# Reshaping a minibinder against RraB, residue by residue

A tyrosine sits on a strand near the end of the target chain, its aromatic ring met by both a strand and a helix of a 75-residue minibinder. The target is Regulator of ribonuclease activity B (RraB), and the sequence used here may cover just one domain of it.

Target sequence: MENWREISEDIVSSLLEDGSDPEILYEVEHHFVCEDFPKLEQAALAAFKLGYDVEEPAELELEDGAKIWSFDIVVESELDVDVIMEDVDKLAALAVECEVEYDGWGTYFQE

Starting binder: NREVRTYELPLRVRDVRVTARVEVSERGAVGEFAHPKGRARLAASLRGRPIEDPSPVLAILRDRFERALAATLAQ

Predicted complex (target, then binder):
Amino acid sequence: MENWREISEDIVSSLLEDGSDPEILYEVEHHFVCEDFPKLEQAALAAFKLGYDVEEPAELELEDGAKIWSFDIVVESELDVDVIMEDVDKLAALAVECEVEYDGWGTYFQE
Amino acid sequence: NREVRTYELPLRVRDVRVTARVEVSERGAVGEFAHPKGRARLAASLRGRPIEDPSPVLAILRDRFERALAATLAQ
Repeated sequence: MENWREISEDIVSSLLEDGSDPEILYEVEHHFVCEDFPKLEQAALAAFKLGYDVEEPAELELEDGAKIWSFDIVVESELDVDVIMEDVDKLAALAVECEVEYDGWGTYFQE
Repeated sequence: NREVRTYELPLRVRDVRVTARVEVSERGAVGEFAHPKGRARLAASLRGRPIEDPSPVLAILRDRFERALAATLAQ
């Protein structure tokens, strides 16, 4: 079990210390991966049914020839750990139910 | 041993090159890049790999960082 709250606290704290504006909304991308495309597609559909903005799945080929499927969802969110963790908790639970892996989150912004 | 290892990921989008820095520990990988038009941080699990050999995780992170860089540049 990943400790996403501790990881998310580290990310948010670092961004705020670097001067990110806490009063605007950021595009937060949540990442999902699975070696099995049918399971990944089912997870993407489940996220879509929950109302998330789901990006088209993509296949990555790793150096050893293994293939992994990935999709992202995008949420506009305050840079606030509690707000972000509400989505993380729901999405991690969805990942378990669909037998895919929730692989973290990220954001990017302009300065 | 609960150490942190740092990796540098060269990113390339069109003619722009930026280096992301990724810190890997037993908790997972956290990385960032900075560019005059914006910055990004991402996190990912190690998926059971040792911190000394995170290559598959870094490959996935590079792809995600390059997508983030492309979006940053499109602004």

That tyrosine is the target's Y108. The binder's fourth strand pairs with the target through backbone hydrogen bonds to W105, T107 and F109, while its helix lies across the target's sheet, from L60 and L62 past H31 to Y108. All structures and binding effects described here are computed rather than measured.

Each mutant makes one change to the incumbent, the best binder so far.

## Mutant 1: R41E

R41, on the binder's fourth strand, rests against target helix residues I11 and L15, hydrogen-bonds to S14 and pairs its backbone with T107. Under R41E, predicted binding to the target improves, and the mutant becomes the incumbent.

The glutamate keeps these contacts except the one with L15. Elsewhere, binder A71 gains a backbone hydrogen bond to target Q110, and binder I60 loses touch with target I68. The contacts do not readily explain the gain.

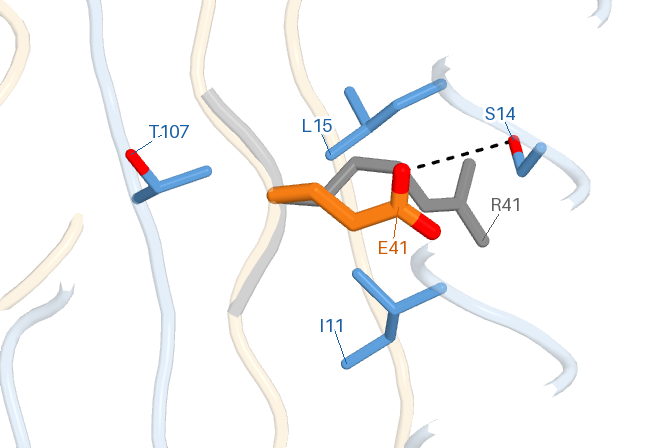
R41E is shown with the old side chain in gray, the new one in orange, and target residues I11, S14, L15 and T107 in blue. Each close-up shows one of several predicted models, with close polar atoms joined by dashes; the discussion ignores those that don't recur across predictions.

## Mutant 2: T72I

T72, near the end of the binder's helix, leans on target Q110. With the incumbent as the point of comparison, the computed outcome for T72I is a gain, and the change is carried forward.

The isoleucine lies against target Y108 instead, and the bond from binder A71 to Q110 disappears. A branched hydrocarbon probably suits the aromatic ring better than a small polar side chain does.

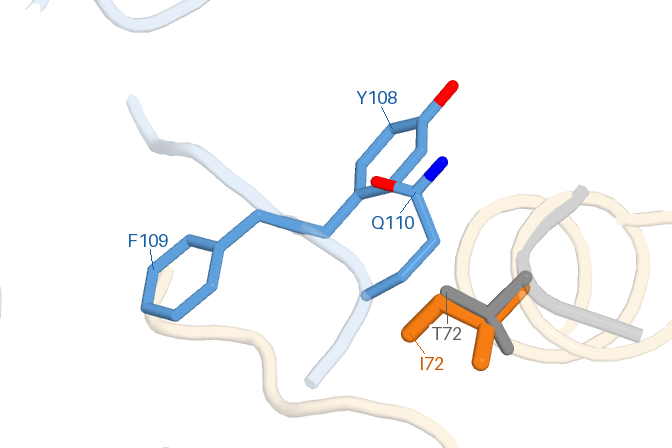
T72I appears beside target residues Y108, F109 and Q110.

## Mutant 3: S55Y

S55, toward the other end of the binder's helix, hydrogen-bonds to target E63. With S55Y, interaction with the target is expected to be essentially unaffected, so the serine stays.

The tyrosine rests against E63 without the hydrogen bond, apparently trading one modest contact for another.

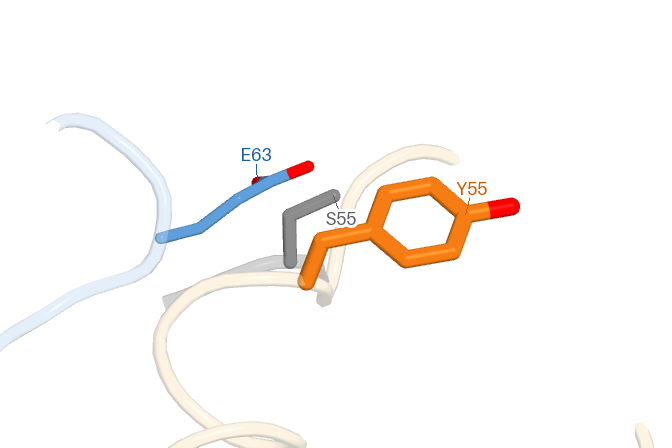
S55Y is drawn with target residue E63.

## Mutant 4: I72Y

The binder's new I72 sits against target Y108. The predicted verdict on I72Y is that it strongly destabilizes binding, and the incumbent keeps its isoleucine.

The tyrosine still touches Y108 and adds a hydrogen bond to the backbone of target F109. Farther off, binder A59 loses target L62, and binder E41 comes close to the like-charged target D18, though it also gains contact with L15. The larger ring may fit only by shifting the binder unfavorably.

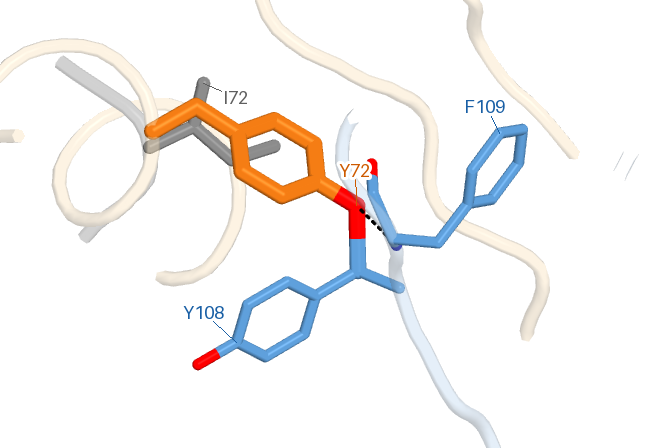
I72Y is shown next to target residues Y108 and F109.

## Mutant 5: R64V

From the middle of the binder's helix, R64 lies against target H31, hydrogen-bonds to S70 and forms a salt bridge with D103. For R64V, the modelled change in binding is a large decrease, so the arginine remains.

Valine keeps the H31 contact but can make neither polar interaction, and binder S45 also loses its backbone hydrogen bond to D103. A new salt bridge from binder R62 to target E63 evidently does not compensate. This spot seems to need arginine's reach and positive charge.

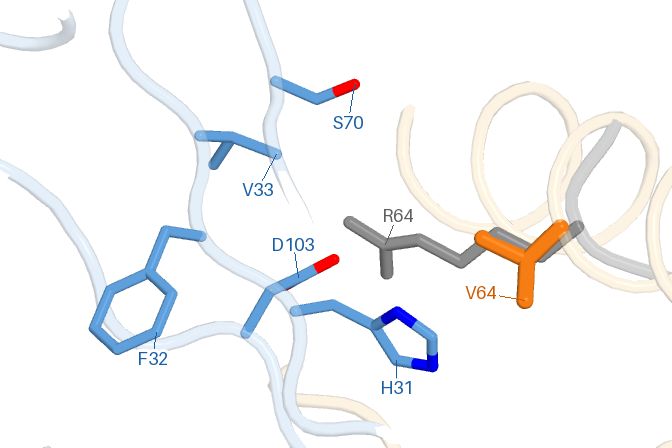
R64V is pictured among target residues H31, V33, S70 and D103.

## Mutant 6: L42F

L42, on the binder's pairing strand, touches target G106. L42F is predicted to enhance affinity, and it joins the incumbent.

The phenylalanine spreads over target E29, H31, G106 and T107, and binder R64 gains a hydrogen bond to the backbone of target D103. Because glycine has no side chain, G106 likely leaves an open patch on the sheet that a flat ring covers better than leucine can.

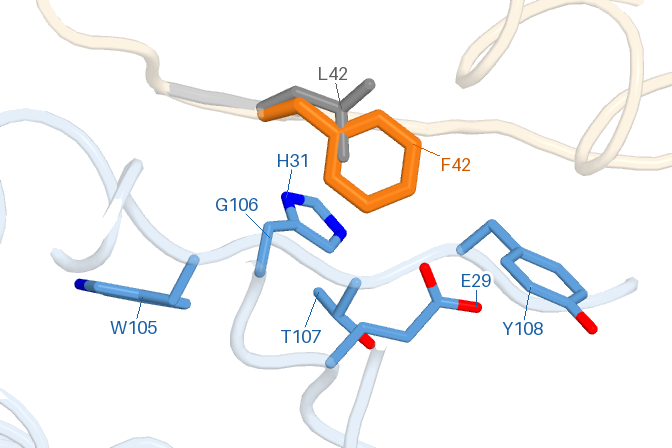
L42F is shown with target residues E29, H31 and W105 through Y108.

## Mutant 7: Q75F

The binder's last residue, Q75, rests against target Q110. Predicted binding is preserved under Q75F, and the incumbent stands.

The phenylalanine touches the same residue, while binder L46 picks up a backbone hydrogen bond to target E2. A chain end is often mobile, which may be why a more hydrophobic side chain adds little.

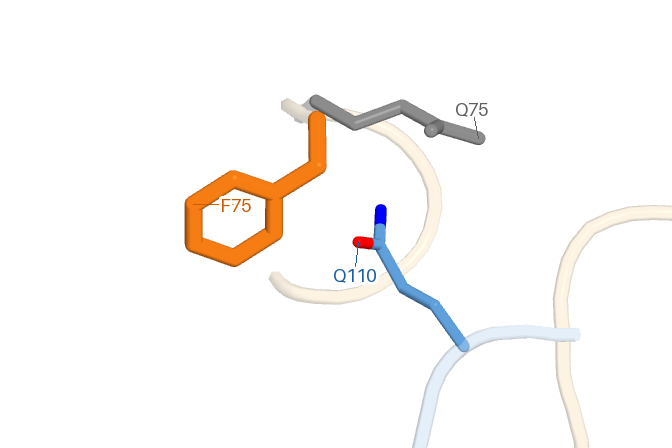
Q75F appears alongside target residue Q110.

## Mutant 8: A68F

A68 points from the binder's helix toward target Y108. Set against the incumbent, A68F comes out as a heavy loss in computed binding and is dropped.

The new ring contacts target E29, G106, T107 and Y108, but binder F42 loses E29 and T107, and binder S45 loses its backbone bond to target D103. The two phenylalanines appear to compete for the same patch.

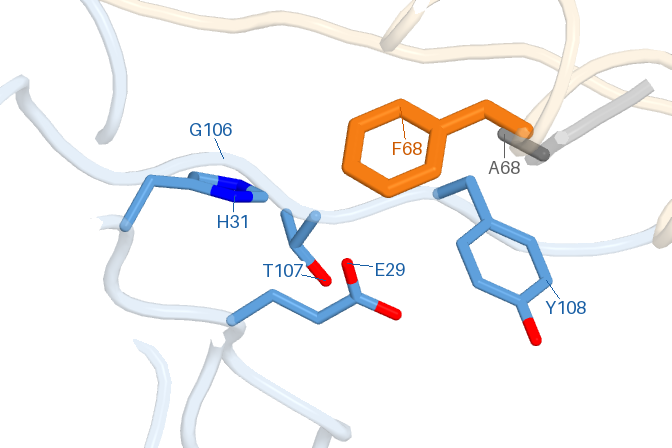
A68F is drawn with target residues E29, H31, G106, T107 and Y108.

## Mutant 9: A44Y

A44, on the binder's fourth strand, only grazes target W4 and D103. With A44Y, the interaction is expected to be strongly disfavored, so the alanine stays.

The tyrosine reaches target H31 and D103. Meanwhile binder F42 loses H31, and binder R64 loses its bond to the D103 backbone. Added bulk probably displaces neighbors that were already well placed.

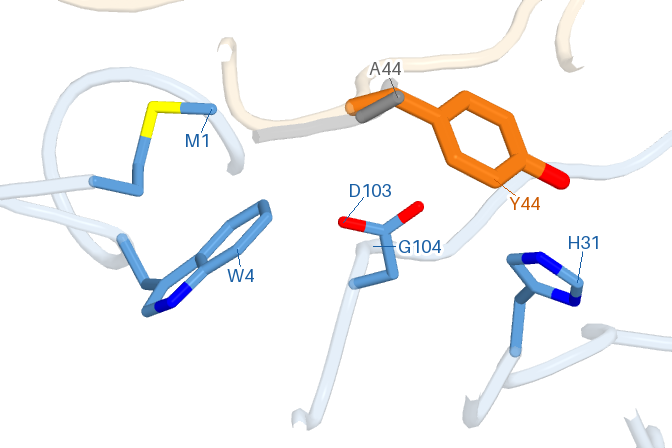
A44Y is shown near target residues W4, H31, D103 and G104.

## Mutant 10: A71Y

A71, late in the binder's helix, also touches target Y108. The prediction for A71Y is neutral for binding, and the change is not kept.

The tyrosine contacts Y108, but binder I72 no longer does, and binder F42 swaps target T107 for Y108. The packing looks redistributed, with no net benefit.

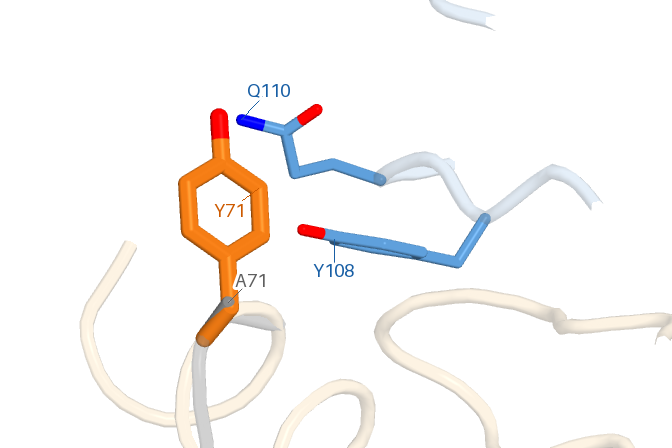
A71Y is pictured with target residues Y108 and Q110.

## Mutant 11: A71R

The same binder alanine, resting on target Y108, now becomes arginine. Computed binding shows no appreciable change for A71R, leaving A71 in place.

The arginine keeps the Y108 contact and forms salt bridges with target E29 and E55. Charged groups must shed water to pair up, and that cost may cancel the benefit.

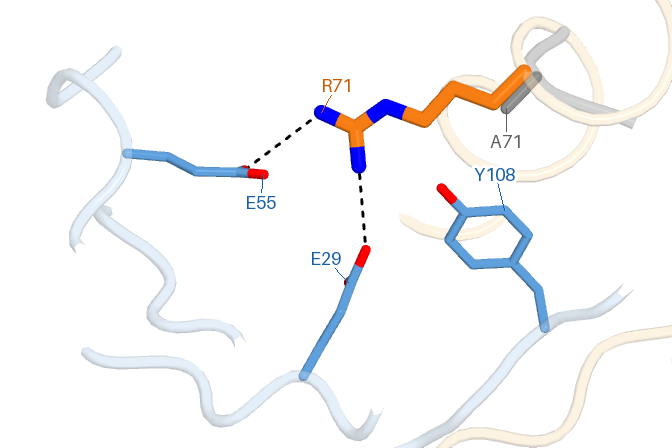
A71R appears with target residues E29, E55 and Y108.

## Mutant 12: A43L

Binder A43 pairs with target W105, backbone to backbone. A43L is predicted to lower affinity and is set aside.

The leucine preserves that pairing and nestles among target W4, I7, I11, G104 and W105. However, binder R27 loses target I7, and binder F42 loses target E29. Although the surroundings are hydrophobic, the gap may be too tight to take leucine without disturbing the fit.

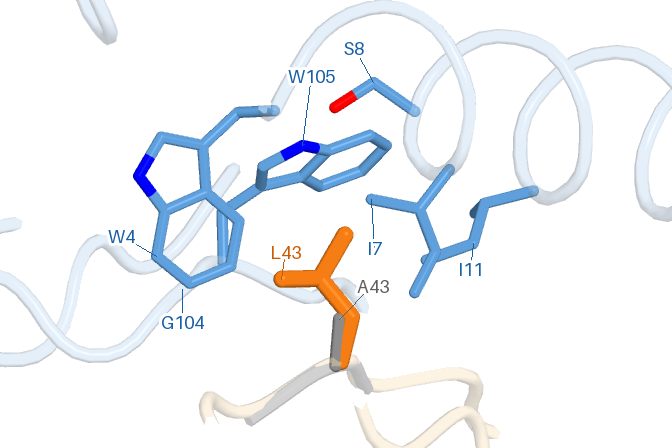
A43L is shown among target residues W4, I7, I11, G104 and W105.

## Mutant 13: R67H

R67, on the binder's helix, forms a salt bridge with target D72. Under R67H, modelled binding is about the same, and the incumbent is unchanged.

The histidine finds no lasting partner on the target, and binder R64 loses its bond to the backbone of target D103. The bridge to D72 therefore seems to contribute little.

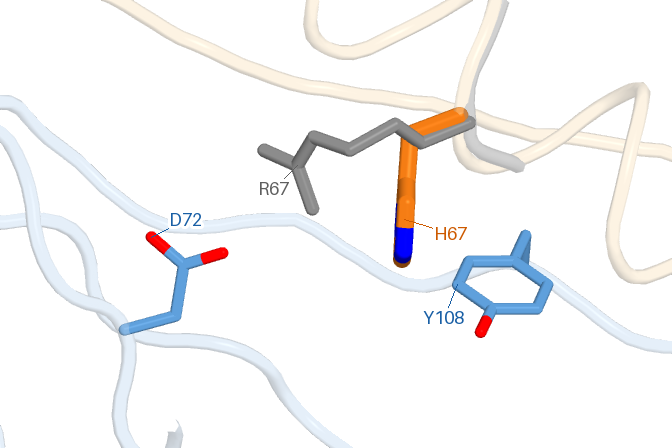
R67H is drawn with target residues D72 and Y108.

## Mutant 14: R39L

R39, early in the binder's fourth strand, makes salt bridges with target D18 and E111, hydrogen-bonds to S20, and both touches F109 and pairs with its backbone. Compared with the incumbent, R39L is a predicted wash and is not adopted.

Leucine retains only the F109 interactions, while binder E32 gains a hydrogen bond to target S14. The backbone pairing may matter more here than the charge.

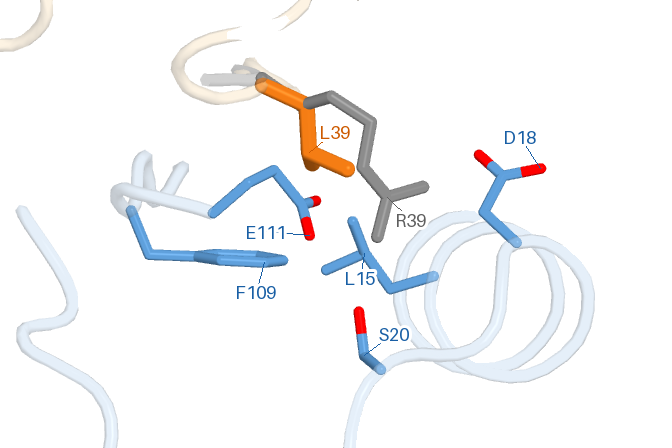
R39L is pictured beside target residues D18, S20, F109 and E111.

## Mutant 15: R39S

Binder R39, with its links to target D18, S20, F109 and E111, is next shortened to serine. The interaction is expected to be largely unaffected by R39S, so the arginine stays.

Like leucine, serine keeps just the contact and backbone bond with F109. That such different side chains fare alike supports the idea that this position works mainly through its backbone.

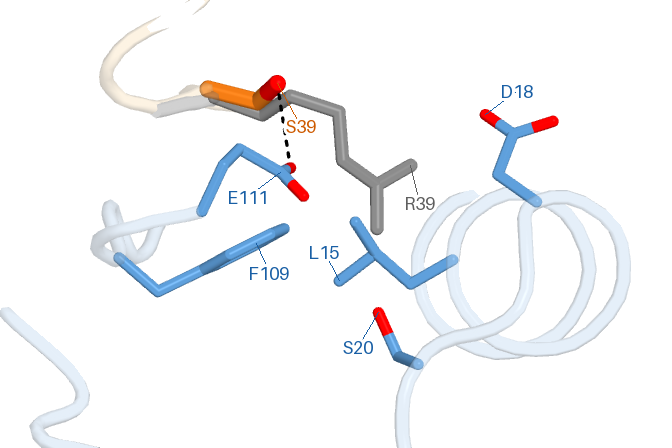
R39S is shown with target residues D18, S20, F109 and E111.

## Mutant 16: I72T

Binder I72, which lies against target Y108, reverts to its original threonine. The computed verdict is that I72T destabilizes binding, and isoleucine is retained.

The threonine merely brushes target Y108, F109 and Q110. Hydrophobic contact with Y108 apparently still matters with binder F42 in place.

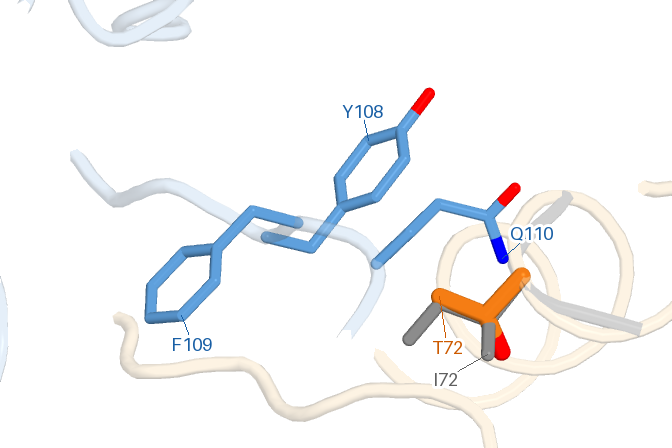
I72T appears next to target residues Y108, F109 and Q110.

## The resulting design

The best design overall is R41E+T72I+L42F. Its predicted binding is far better than that of the starting binder, and its interface is modelled with confidence.

Final binder: NREVRTYELPLRVRDVRVTARVEVSERGAVGEFAHPKGRAEFAASLRGRPIEDPSPVLAILRDRFERALAAILAQ

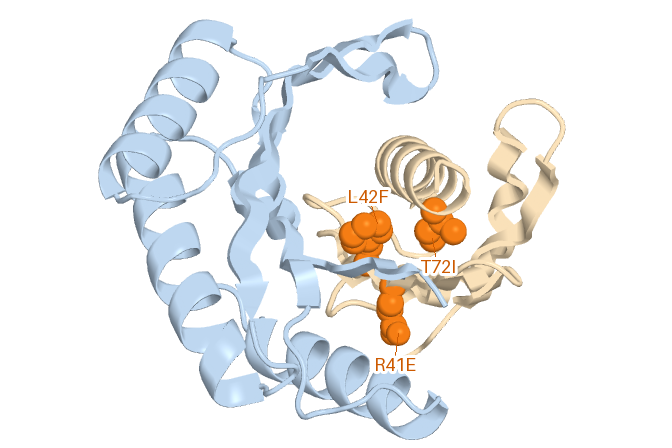
The final complex has the target in pale blue and the binder in pale orange, with the side chains changed by R41E+T72I+L42F as orange spheres.

## What this target wants

The predictions favor a binder strand whose positions 39, 41 and 43 pair with the backbone of target F109, T107 and W105. Around that frame, they favor a flat aromatic at binder position 42 to cover target G106 and H31, a long, positive side chain at 64 to reach target D103, and a medium-sized hydrophobe at 72 against target Y108. Glutamate is preferred to arginine at binder position 41, for reasons that remain unclear.

Binder positions 39, 55, 67, 71 and 75 tolerate the changes tried, even those that add or remove salt bridges. The changes to avoid, going by the predictions, are removing the binder's arginine at 64, putting threonine or tyrosine at 72, and adding bulk at 43, 44 or 68. Alanine is favored at those last three positions, where the larger side chains tried gain contacts at their neighbors' expense.